# Fitting a nanobody to a greasy site on an alpha/beta hydrolase

This site on a Bacteroidota alpha/beta hydrolase poses a double problem. Its helices and loops present mostly hydrophobic side chains, which need close-fitting cover, while its strands offer polar backbone groups, which need hydrogen-bond partners once buried. The binder is a nanobody. All structures and binding effects here are computed rather than measured, so they may be mistaken.

Target: EQMIALAKMPFDFGDANISKITAPVLIISGDNDGLDKIELIKTYQLLGGAVAADLGAMPKSQLAIVPAQGHVTLMMQTATILNYLDSFLK

Starting nanobody: EVQLVESGGGLVQAGDSLRLSCTASGRISNILFIAWFRQAPGKEREFVSVIQSYDGSTDYADSVRGRFSISADSAKNTVYLQMNSLKPEDTAVYYCAVFQSFSSSPIILTRENIHWGQGTQVTVSS

Numbering is sequential along each chain, with no antibody scheme. Initially, the binder's CDR3 pairs backbone to backbone with a target strand, I107 against target I28 and L109 against target L26. Its CDR1 and CDR2 rest on the helical surface from target V72 to L85. Each variant is built from, and compared with, the best design so far.

## F33->L + I107->D

Computed binding goes down sharply, and the model finds no convincing way to dock this variant. In the starting binder, F33 of CDR1 covers target I81, L82 and L85, while I107 nestles among target I28, L74, M75 and I81. Burying a carboxylate there is a likely problem, though the smaller leucine may contribute.

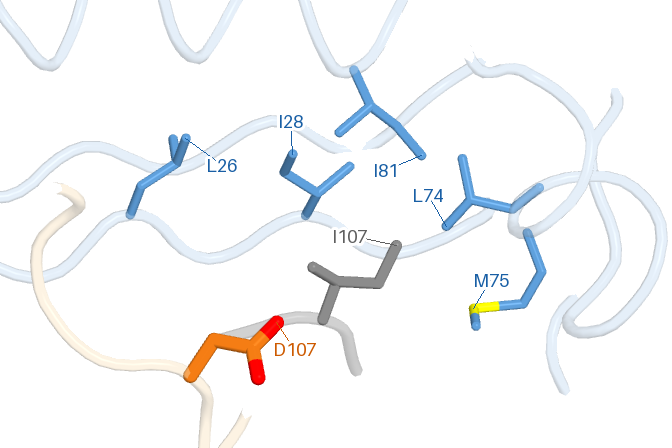
Binder I107->D, overlaid on the earlier pose, near target I28, L74, M75 and I81, with the old side chain gray, the new one orange and target residues blue. The close-ups each come from a single predicted structure, whose polar contacts are dashed; the description keeps to bonds found in a majority of the models.

## F102->N + I108->P + E112->N

The predicted effect is strongly negative, again without a reliable pose. Of these CDR3 residues, only I108 has a substantial contact, with target F13. It lies between the strand-pairing residues, where proline, with its restricted backbone and missing amide hydrogen, could disrupt the pairing.

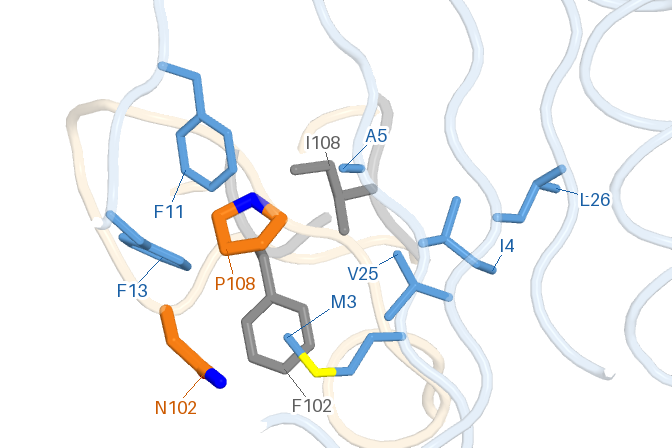
Binder I108->P and F102->N, with target M3, F11, F13 and V25.

## S53->W + S105->N

The modelled interface improves, and both changes carry forward. In CDR3, S105 touches only target H71; asparagine also reaches target L35 and hydrogen-bonds to the backbone of target D33. That extra reach may help, while position 53 in CDR2 makes no lasting contact as either residue. The pose also shifts, bringing binder F33 onto target T78 and taking binder I108 off target F13, so the cause is uncertain.

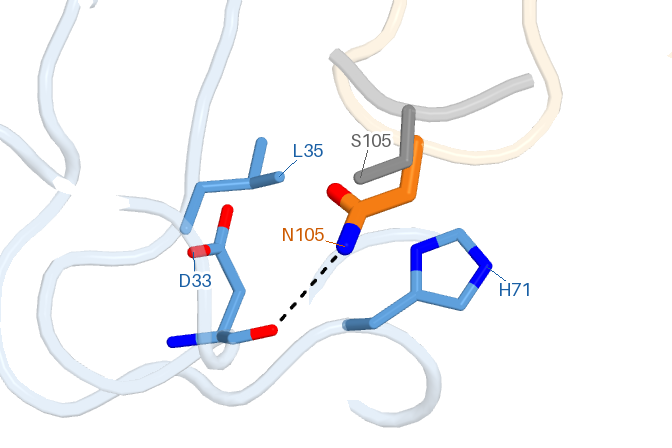
Binder S105->N, with target D33, L35 and H71.

## I107->T + L109->F + R111->N

This variant is predicted to impair binding severely. The binder's strand pairing survives, but T107 loses isoleucine's hydrophobic packing, and N111 gives up arginine's hold on target L89. Binder F109 adds contact with target I28 and I81 without rescuing the design, which suggests that backbone pairing needs the right side chains around it.

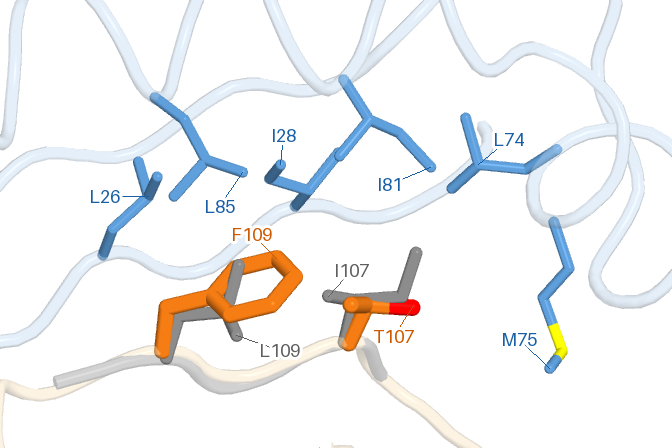
Binder L109->F and I107->T, with target L26, I28, I81 and L85.

## Q52->M + F102->Y + N105->E

Computed binding goes down. Binder E105 loses the hydrogen bond to target D33 and puts a negative charge beside that aspartate, a plausible source of repulsion. In CDR2, M52 trades a hydrogen bond to the target M75 backbone for contact with target T78, while binder residue 102 moves from target M3 to A7.

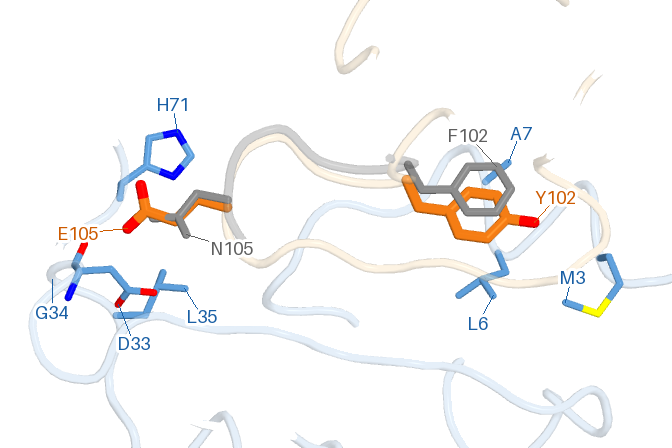
Binder N105->E and F102->Y, with target M3, A7, D33 and H71.

## F99->Y + F102->R + I108->L

The modelled interface deteriorates badly. In CDR3, Y99 still rests on target L85, and L108 gains packing against target F13, V25 and I27. However, binder R102 only grazes target L6 where phenylalanine lay on target M3, and binder F33 leaves target L85. Extra polarity on a greasy surface may matter, but the contacts do not fully explain so large a drop.

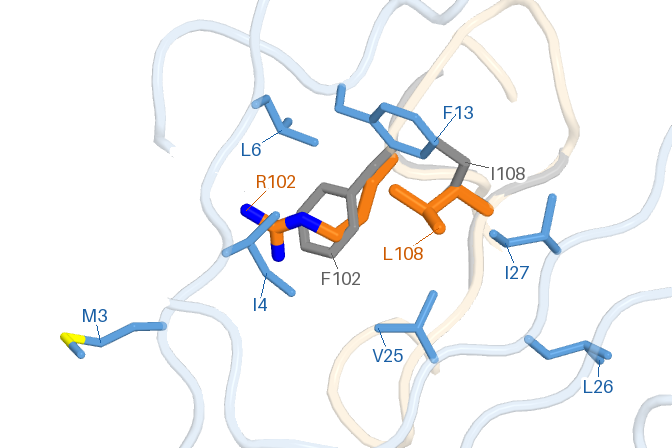
Binder I108->L and F102->R, with target M3, L6, F13, V25 and I27.

## Q52->Y + D55->L + R111->Y

The predicted effect is very negative, although every new side chain finds partners. Binder Y52 hydrogen-bonds to target T78 instead of M75, L55 in CDR2 reaches target M3 and L6, and Y111 adds target P24 and the F88 backbone. The pose shifts, pulling binder F33 off target T78 and binder V50 off target L82. The new contacts may come at the expense of the fit against the helix.

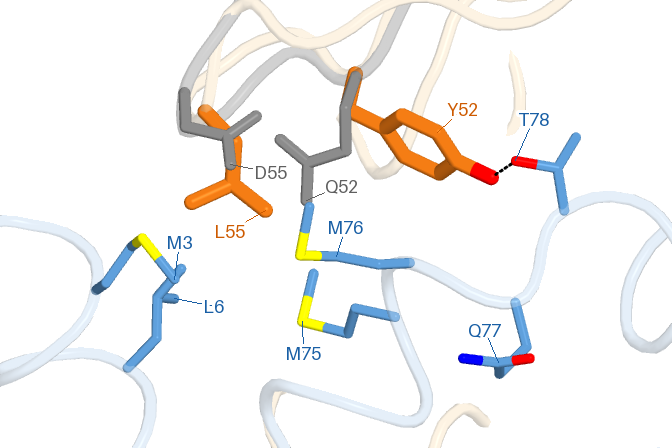
Binder Q52->Y and D55->L, with the old binder overlaid on the new pose, near target M3, L6, M75 and T78.

## F33->L + V50->I + S104->L

Binding is predicted to weaken. Where binder F33 spans target T78, I81, L82 and L85, leucine merely brushes I81 and L85, perhaps lacking the reach. Binder I50 keeps valine's contacts with target T78 and L82, and L104 in CDR3 adds target M75 while retaining its backbone hydrogen bond to target H71.

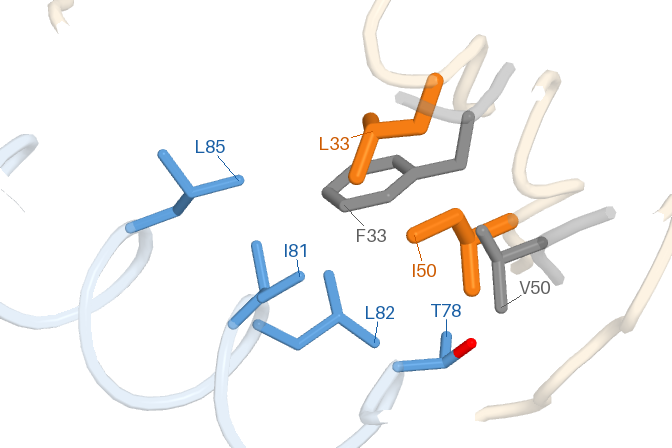
Binder F33->L and V50->I, with target T78, I81, L82 and L85.

## F33->L + S104->K + I114->F

Computed binding falls steeply. Leucine at binder 33 again covers less of the helix, this time only target L82. Binder K104 keeps the backbone bond to target H71 but brings a charge with no evident partner, and F114 in CDR3 touches target L89 just as isoleucine does.

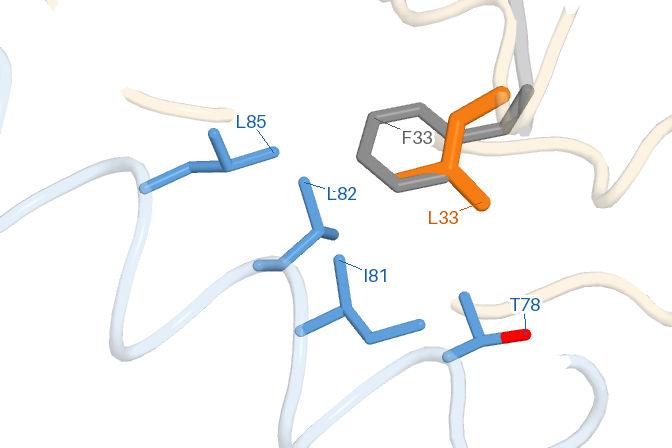
Binder F33->L, with target T78, I81, L82 and L85.

## F33->D + I107->L + I108->V

The predicted effect is heavily negative, and no dependable pose emerges. Aspartate at binder 33 would face the target's hydrophobic I81, L82 and L85, making it the obvious suspect. The other changes are conservative, but both reshape the paired stretch of CDR3 and cannot be cleared.

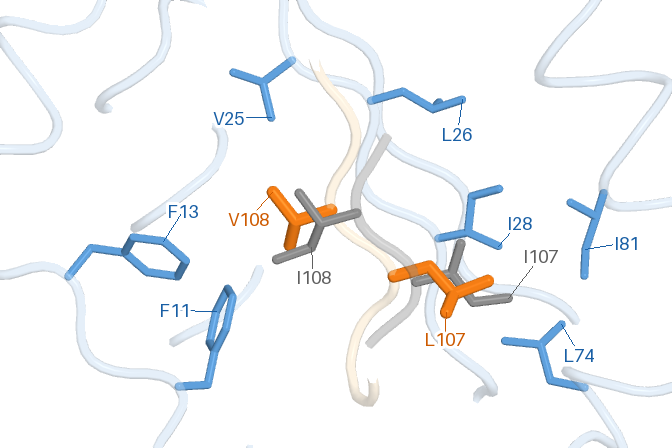
Binder I107->L and I108->V, with target V25, L26, I28, L74 and I81.

## S101->P + F102->M + S104->F

These CDR3 changes are predicted to improve binding, and all join the best design so far. Binder F104 exchanges the backbone bond to target H71 for packing on target L6 and M75, while M102 moves from target M3 to I21. Binder P101 has no steady contact but may stiffen the loop. Aromatic cover of target M75 could help, though no change is isolated, and binder I107 and L109 lose some packing on the target strand.

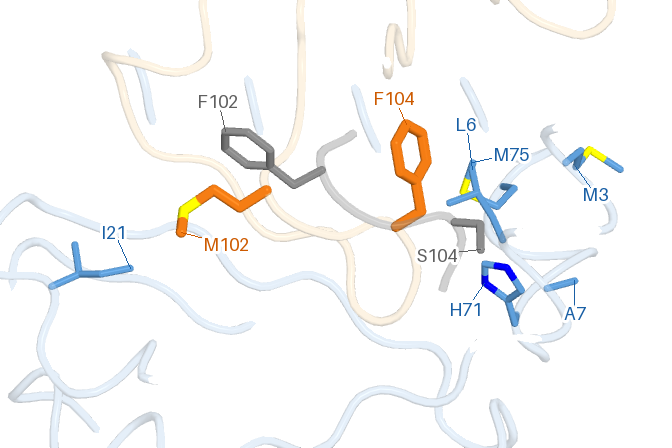
Binder S104->F and F102->M, with target M3, L6, I21, H71 and M75.

## F104->Y + P106->L + L109->M

The modelled interface deteriorates. Binder Y104 regains the backbone bond to target H71 but leaves target M75 for M9. Binder P106 fits against target F11, F13, I27, S29 and L35, whereas leucine keeps only S29 and L35. Binder M109 preserves leucine's contacts, so positions 104 and 106 look the likelier causes.

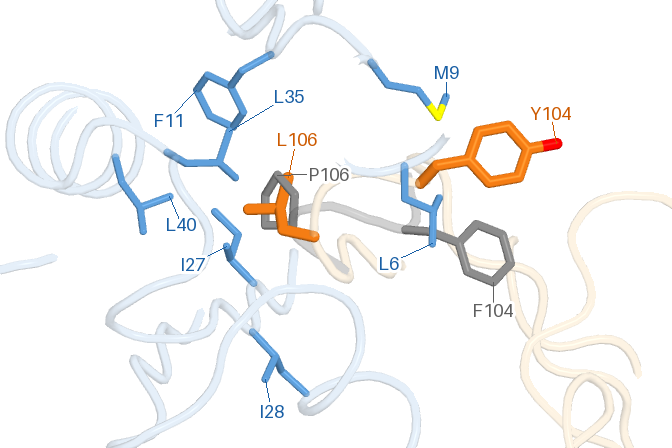
Binder P106->L and F104->Y, with target L6, M9, F11, I27 and L35.

## N105->W + P106->L

Computed binding drops. Binder W105 turns from target L35 toward L6 and M9, and binder F104 comes off target M75. Binder L106 keeps most of proline's partners but again misses target I27. In both variants with this leucine, binder I108 also loses target F11 and I27, hinting that proline shapes the loop for its neighbours.

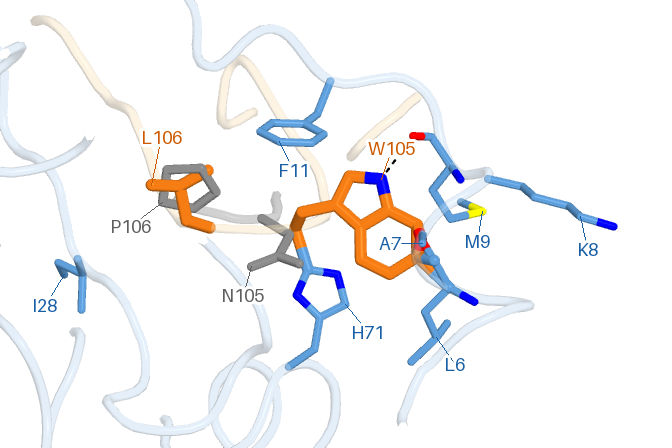
Binder P106->L and N105->W, with target L6, M9, F11 and H71.

## I31->H + Q52->K + I108->W

The predicted effect is negative. Binder W108 gives up target I18 and extends to V25, T43 and L47, but binder F33 loses target L82, so the bulk may disturb the overall fit. Binder K52 keeps glutamine's hydrogen bond to target M75 and loses the one to T78. Position 31 in CDR1 makes no stable contact before or after.

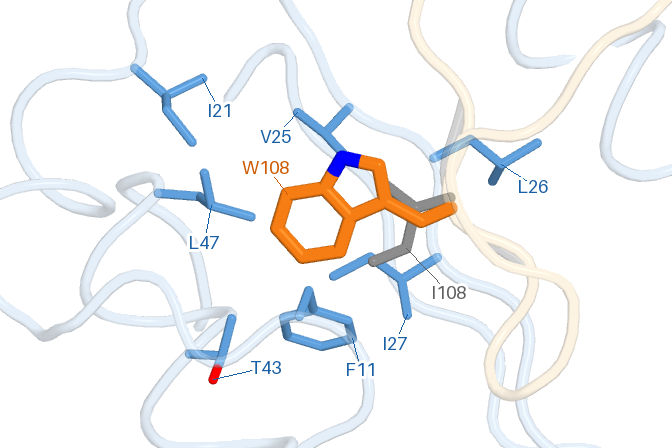
Binder I108->W, with target F11, V25, I27, T43 and L47.

## F33->M + Q52->S + R111->K

Computed binding goes up, and these changes are kept. Binder M33 holds target I81, L82 and L85 and recovers T78; its long, flexible chain may follow the helix better than leucine's does. Binder S52 simply rests against target T78, K111 moves from target L89 to F88, and binder D59 gains target A79. The hydrogen bonds of glutamine and arginine are gone, suggesting that they are dispensable here.

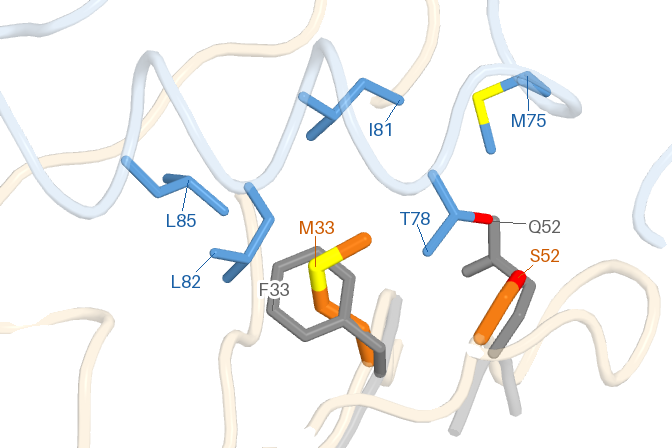
Binder F33->M and Q52->S, with target M75, T78, I81, L82 and L85.

## V50->L + F99->H + M102->W

The modelled interface deteriorates markedly. Binder H99, more polar than phenylalanine, keeps target L85 but loses L89. Binder W102 scarcely reaches target I21, whereas methionine now lies on target F13. Binder L50 retains its partners, but M33 loses target I81 and S57 its hydrogen bond to target T78, possibly through crowding.

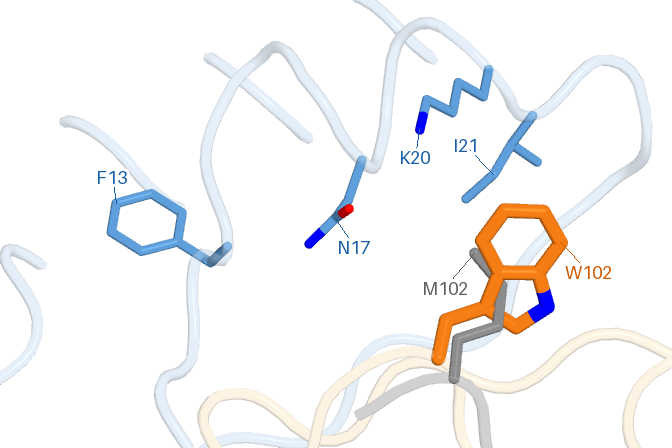
Binder M102->W, with target F13, N17, K20 and I21.

## What this target wants from a binder

The best design overall carries F33->M + Q52->S + S53->W + S101->P + F102->M + S104->F + S105->N + R111->K. It has a confidently modelled interface and is predicted to bind far better than the start.

Final nanobody: EVQLVESGGGLVQAGDSLRLSCTASGRISNILMIAWFRQAPGKEREFVSVISWYDGSTDYADSVRGRFSISADSAKNTVYLQMNSLKPEDTAVYYCAVFQPMSFNPIILTKENIHWGQGTQVTVSS

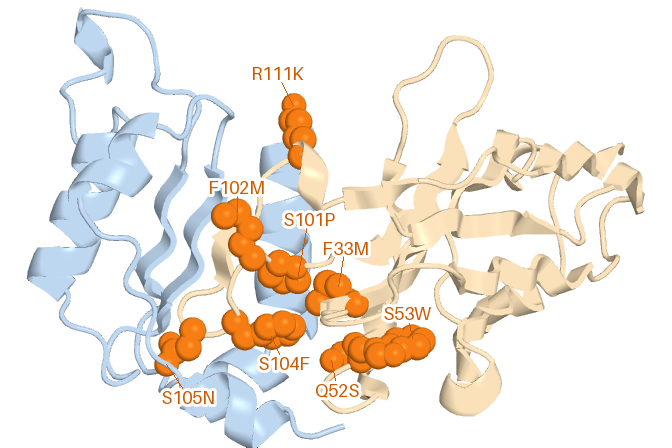
The final complex, with the target pale blue, the binder pale orange and side chains that differ from the start as orange spheres.

Because the changes come in groups, single-position preferences are inferences. The predictions favor a CDR3 that pairs with target L26 and I28 through binder L109 and I107, with isoleucine's side chain against target M75 and I81. Next to these, they favor binder P106 against target I27, S29 and L35, and I108 against target F11 and I27. Earlier in the loop, they favor methionine at 102, phenylalanine at 104 over target M75, and a modest, neutral asparagine at 105 beside target L35 and H71.

Along the target's T78 to L89 helix, the predictions favor continuous hydrophobic cover from binder M33, F47, V50, F99 and I114, with a small serine at 52 and lysine at 111 toward the edges.

They disfavor leucine or aspartate at binder 33, polar replacements at 99 or 107, a negative charge beside target D33, and changes to binder P106 or I108. Bulky residues that gain contacts while unseating the helix or strand packing tend to lower computed binding.